Mutating a minibinder against a BadM/Rrf2 family regulator

The target is a BadM/Rrf2 family transcriptional regulator from Opitutae.

Target sequence: MELTSFTDYSLRVLIYLTHDRERLSSIDELAEFYGLSRHHVAKIVKRLADLGYLETLRGKNGGLRLGAEPESINIAEVIKGTEPHFNLVECMGGASDTACMIDGHCKLKGALAVARSHFFKHLAEYSLADVALTEDSSRAVGLDV

Starting binder: GPLPTPDELDAQLARVDALIDVFRRSGSAADLAAVRAAQDRADDMLIAIMWALSDEDFDRFDNEAMRLDGKLERALAEQ

In silico complex, binder last:
């Protein structure tokens, strides 16, 4: 069970941007750092900007940086904004999914819904600041601080 | 310089598509380099206009670029 690569790199882009909060970064530098295509990074950045996490500036001196304080960026909310769904089993996918013979009586579905709730409740205790790169970690991965 | 138009980006993505077909038939390093250069130009165009596009147009262009990534991967595996 994995988060999508889109959510994974969305979190990684946010973490990257903590290393130098005032400098404008480019899509090109993010793509080079993470080994992604530039249009893949464009999709991530567009979503994060739409969610209100980025400041974007156009023009030759433009770029992107965090548009909110790292302490105000909740990890559970980022995941909710970037994951398409959190259906642990087919019957959590709604009325268009395969009918289950024990639907309405299923203790397993209830247990899984509770487990999912605990996943988000735990991650809601973390902000981007709690998982941000330290100065030492930034230097270790080749970033200027 | 003038910003690319959405129609110009459509045309550039169609050119990437055609160049992948050429590379798939030839397997040559020169044709692969042409694909990559055309993808790079398409990415330049997308990045230049992305903040001015509607969400629908952005998604359409980005989805097409991702589809062409997959097409190129399959062409490379055939070599």

All structures and outcomes here are computed by prediction, not measured, and real binding may differ.

Round 1 tries D69Q, which is predicted to impair binding severely. In the starting design, D69 on the binder's third helix rests against target H39 and hydrogen bonds to it. With glutamine, the complex has no reliable predicted arrangement. An amide can hydrogen bond too, so aspartate's charge or shorter reach probably matters.

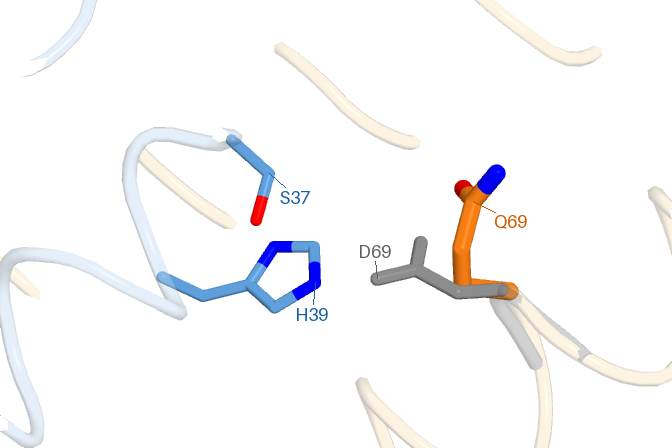
D69Q laid onto the earlier design's pose near target S37 and H39, with the old side chain gray, the new one orange and target residues blue. Each close-up shows one of several predicted models, with close polar atoms joined by dashes; some don't hold up in repeat predictions, and the text doesn't count them.

In round 2, D43Q is computed to be very unfavorable. Binder D43, on the second helix, lies against target R38 and H39 and hydrogen bonds to the histidine. The variant cannot be placed with confidence, which suggests that a longer, neutral group is a poor substitute beside these basic residues.

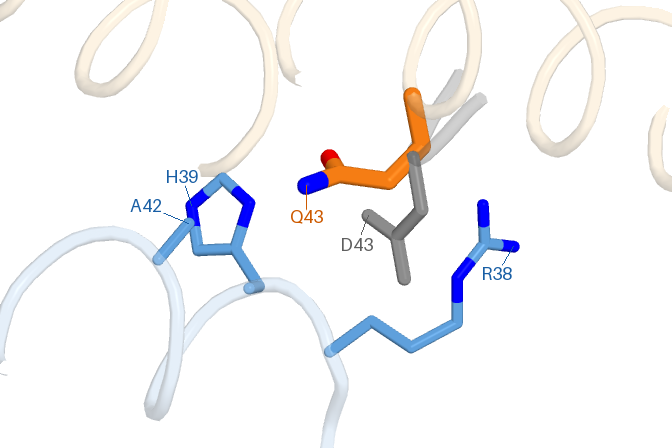
D43Q with target R38, H39 and A42.

Round 3 brings M50F, and it is expected to hurt badly. The methionine, also on the binder's second helix, sits against target I27, A42 and K46. No dependable pose emerges with phenylalanine. It is still hydrophobic, but a rigid ring may not fit where a flexible chain does.

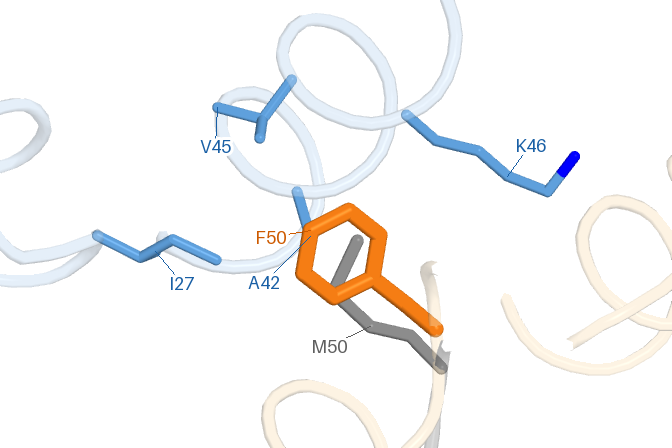
M50F among target I27, A42, V45 and K46.

W51Y, in round 4, is predicted to weaken binding sharply. Binder W51 spreads over target V45, K46, A49, T56 and R58, and a hydrogen bond involving backbone also links it to R58. The tyrosine variant's placement is uncertain, plausibly because the smaller ring cannot cover this broad patch.

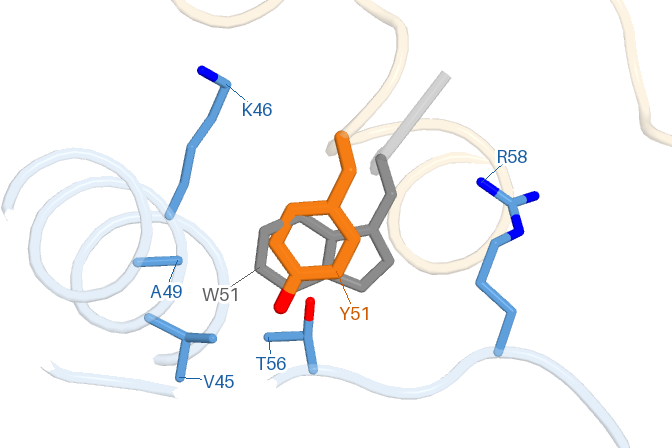
W51Y with target V45, K46, A49, T56 and R58.

Round 5 tests D43A, another change computed to be highly unfavorable. Alanine cannot supply the side-chain hydrogen bond to target H39, and the binder again lacks a convincing pose. Since shortening the residue fares as poorly as lengthening it, the aspartate itself seems to be what counts.

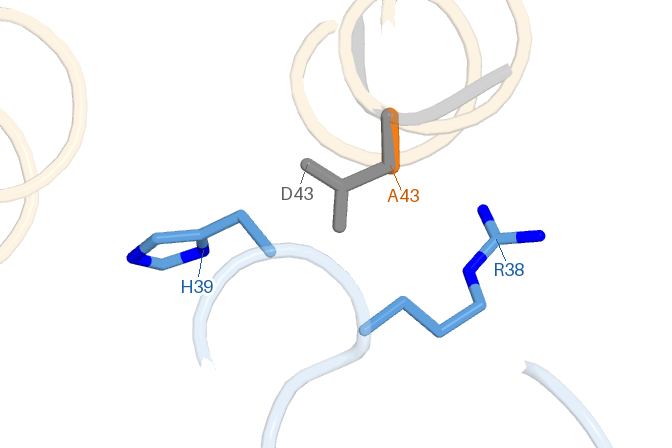
D43A beside target R38 and H39.

For round 6 the mutation is D44E, expected to hurt a great deal. D44, on the binder's second helix, forms a salt bridge with target R38. Glutamate keeps the charge and adds just a methylene, yet leaves no trustworthy complex. The bridge may need a precise reach, though the contacts alone don't explain so large an effect.

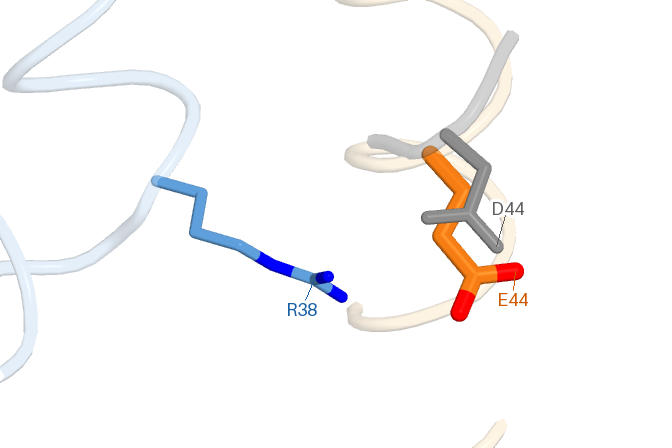
D44E next to target R38.

In round 7, D55S is predicted to impair binding greatly. D55, on the binder's third helix, makes a salt bridge with target K46 but also lies near the like-charged target D50. Serine removes both attraction and repulsion, and the pose becomes uncertain, so the attraction appears to matter more.

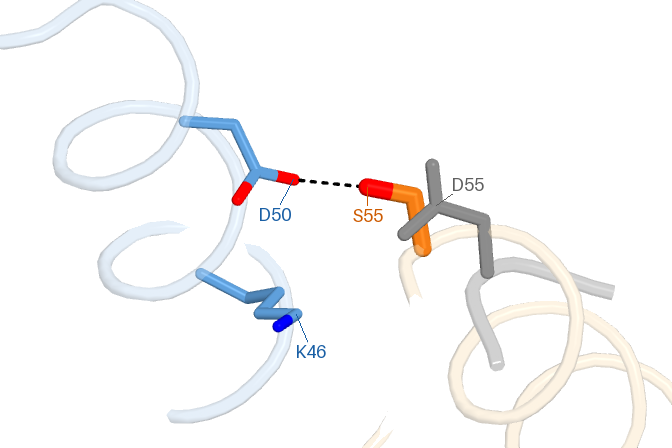
D55S near target K46 and D50.

Round 8 tries D55F, which is computed to be unfavorable. A phenyl ring could in principle lie along the hydrocarbon stem of target K46, but it cannot pair with the charge. This variant has no credible pose either.

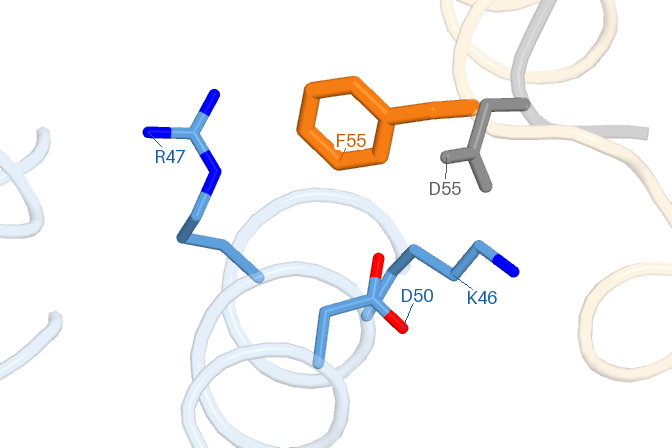
D55F with target K46, R47 and D50.

D55Y follows in round 9 and is expected to hurt heavily. Tyrosine adds a hydroxyl to the ring, but the binder still cannot be positioned reliably. The common factor in these replacements, and the likely cause, is losing the salt bridge to target K46. After all these rounds, the starting design is still the current lead.

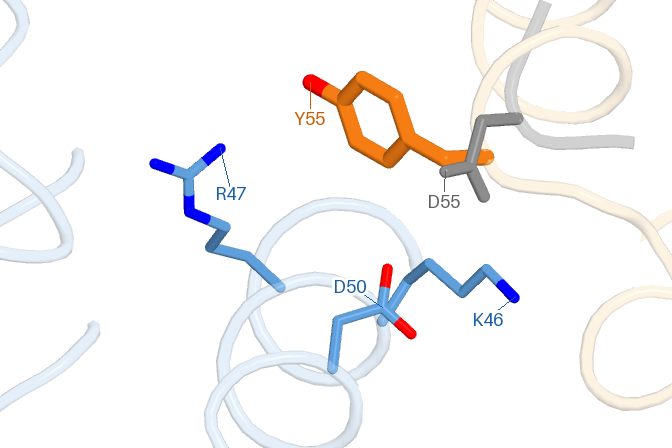
D55Y with target K46, R47 and D50.

Round 10 makes A65F, and this is predicted to improve binding. Both alanine and phenylalanine at this third-helix position touch target H39. Nearby, binder D62 gains a salt bridge to target K43, while binder F58 loses touch with target A42 and binder M66 with target H39 and H40. The ring offers the histidine more surface, but these mixed shifts don't clearly explain the gain. The A65F design becomes the current lead.

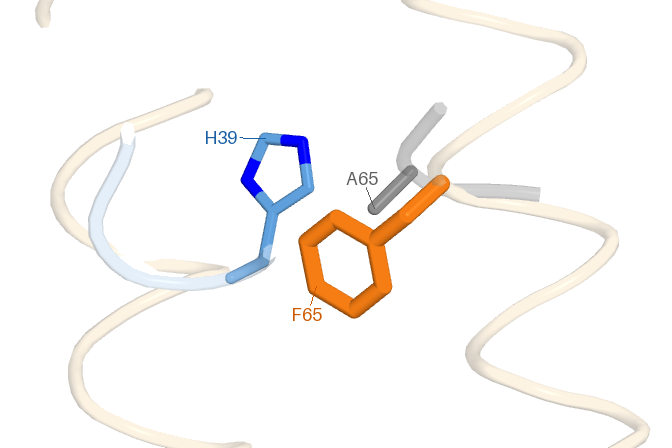
A65F against target H39.

With D40N in round 11, predicted binding is essentially unchanged. D40, on the binder's second helix, has a salt bridge and a backbone hydrogen bond with target R38. Asparagine keeps the backbone bond and swaps the bridge for an ordinary hydrogen bond, so a neutral polar partner seems sufficient here. The current lead keeps D40.

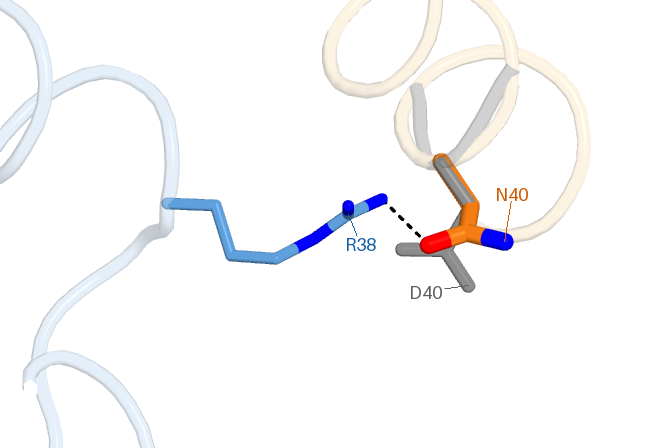
D40N beside target R38.

Round 12 tests D62Y, which is computed to be strongly favorable. The aspartate, on the binder's third helix, touches target K43 and pairs with its charge. Tyrosine lies against both K43 and target H39. Meanwhile binder D59 takes over the salt bridge to K43, and binder F58 regains contact with target A42. The design probably benefits from adding aromatic packing while the lysine keeps an acidic partner. The current lead now carries A65F+D62Y.

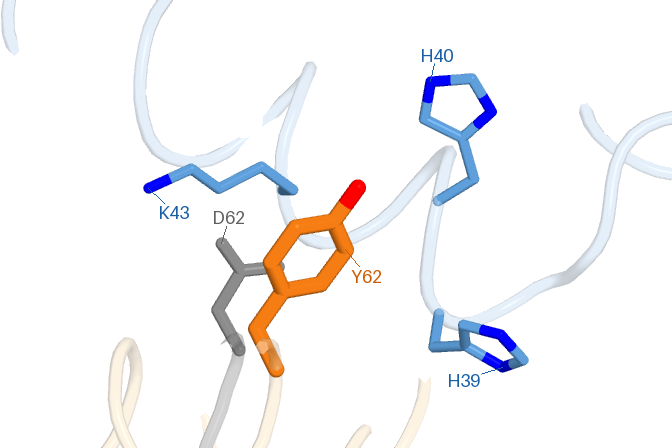
D62Y with target H39, H40 and K43.

In round 13, D69F is expected to hurt substantially. The aspartate's hydrogen bond to target H39 disappears, and phenylalanine makes no consistent contact with the target. Together with the glutamine result, this suggests the position needs a short acidic side chain.

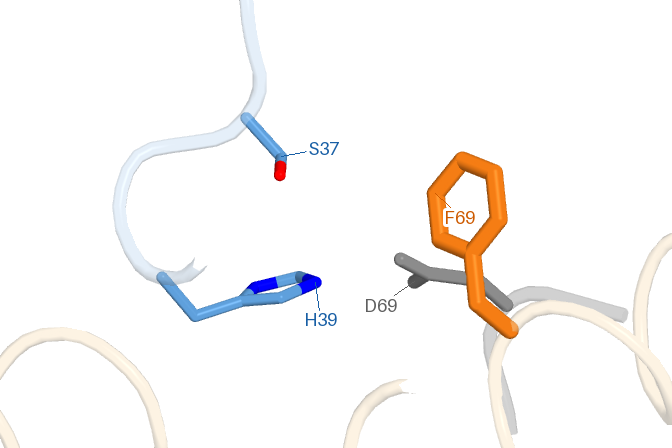
D69F near target S37 and H39.

M50Q, the round 14 mutation, is predicted to impair binding. In the current lead the methionine is in contact with target I27 and A42, whereas glutamine only grazes them. The two side chains are similar in length, but a polar amide is presumably a poor match for these nonpolar residues. Considering phenylalanine as well, the site seems to want both hydrophobicity and flexibility.

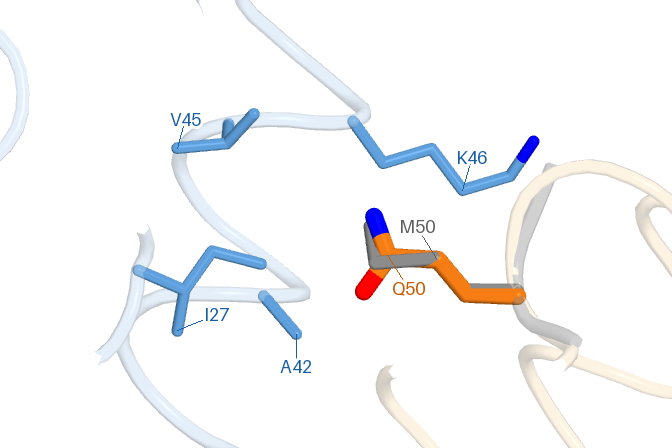
M50Q among target I27, A42, V45 and K46.

Round 15 tries F65M, computed to be about neutral. Methionine leans on target H39 just as phenylalanine does, so this contact apparently doesn't require an aromatic ring. The current lead retains F65.

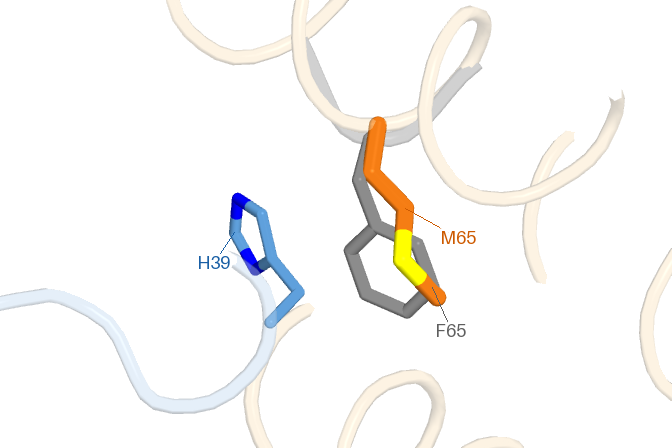
F65M against target H39.

In round 16, D43W is predicted to impair binding drastically. The aspartate's contacts with target R38 and H39 are gone, and the binder adopts a different pose, with the tryptophan against target I27 and R58. Those new contacts evidently don't compensate, which fits the idea that D43 helps hold the original orientation.

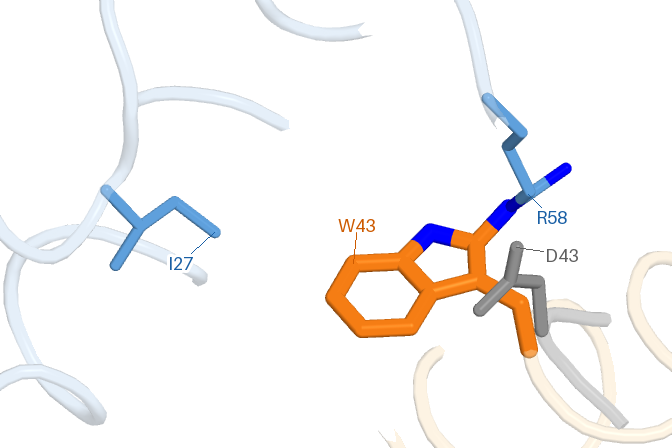
D43W with target I27 and R58, the old binder laid onto the new pose.

Round 17 restores the original alanine with F65A, and this is expected to make little difference. Alanine still touches target H39, and binder M66 recovers its own contact with that histidine. This variant differs from the start only by D62Y, so the tyrosine appears sufficient for the predicted gain, and the earlier benefit of F65 is no longer evident beside it. The current lead is unchanged.

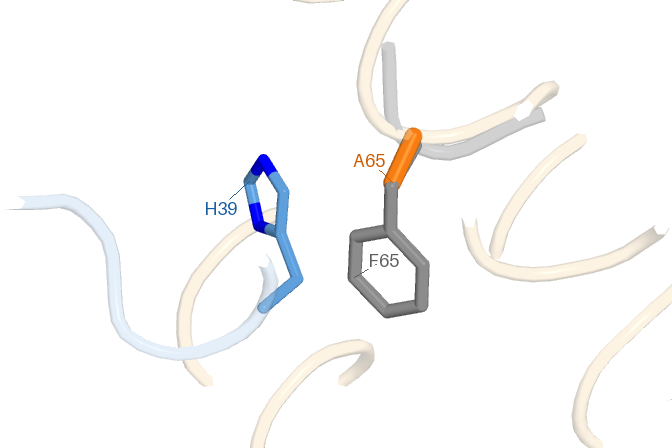
F65A against target H39.

D43Y, in round 18, is computed to be extremely unfavorable. Tyrosine touches target I27, D28 and R38 and hydrogen bonds to D28, but gives up target H39. Binder M50 gains contact with target K46, yet the losses spread: binder D40 loses its backbone hydrogen bond to R38, binder D44 its salt bridge to R38, and binder L46 its contact with H39. The small aspartate seems to support this whole network.

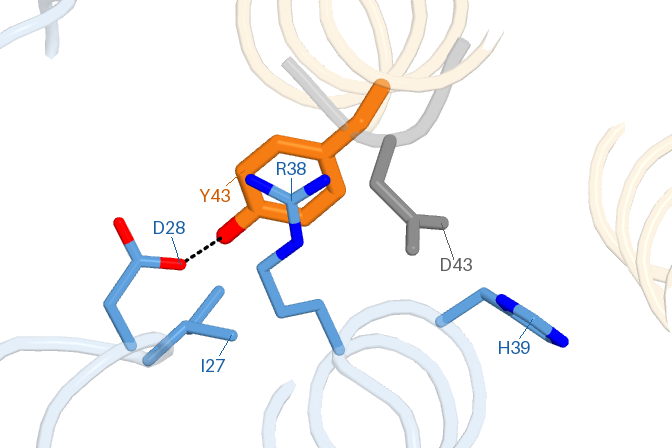
D43Y with target I27, D28, R38 and H39.

Round 19 tests I47M, which is expected to hurt. At this spot on the binder's second helix, both side chains lie against target I27 and R38. Binder D43 even gains a hydrogen bond to the backbone of target H39, and binder M50 reaches target K46. The contacts don't account for the decline, although the stiffer, branched isoleucine may simply fit better.

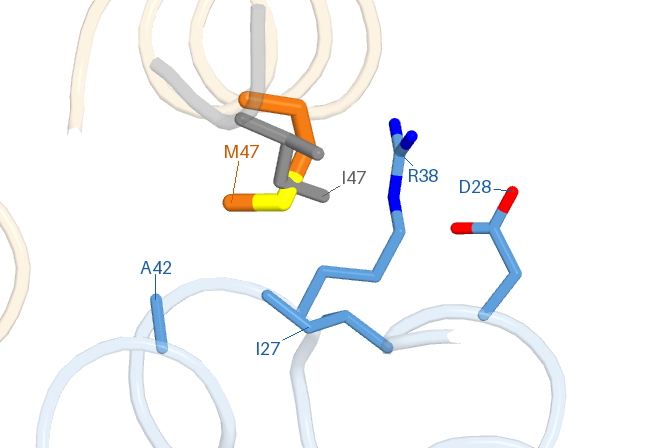
I47M among target I27, D28, R38 and A42.

The best design overall is A65F+D62Y, which has a confidently modelled interface and is predicted to bind far better than the start.

Final binder: GPLPTPDELDAQLARVDALIDVFRRSGSAADLAAVRAAQDRADDMLIAIMWALSDEDFDRFYNEFMRLDGKLERALAEQ

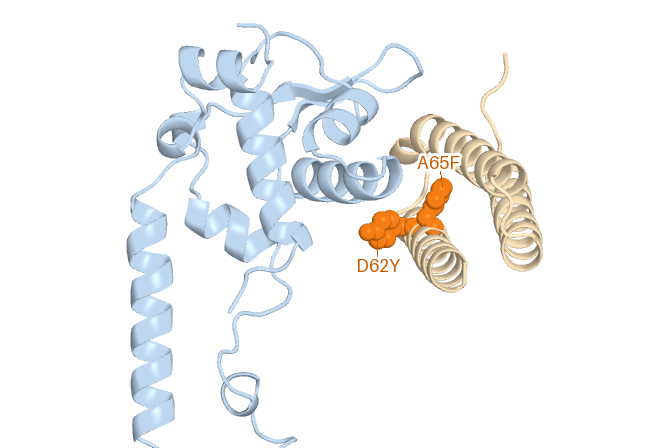
The final complex, with the target pale blue, the binder pale orange and the side chains that differ from the start as orange spheres.

For this target, the predictions favor short acidic side chains at specific sites: binder D43 and D69 at target H39, binder D44 at target R38, and binder D55 at target K46. Between them, they favor nonpolar packing, with branched I47 and flexible M50 of the binder against target I27, and the large ring of binder W51 on the patch around target V45, A49 and T56. The most useful addition is tyrosine at binder position 62, spanning target H39 and K43 while binder D59 pairs with the lysine. With that tyrosine present, binder position 65 accepts alanine, methionine or phenylalanine. Binder position 40 tolerates a neutral amide.

The predictions argue against neutral or aromatic replacements at binder positions 43, 55 and 69, a ring or an amide at 50, and a smaller ring at 51. Even conservative swaps such as D44E and I47M are disfavored, so exact shape appears to matter along with chemical class.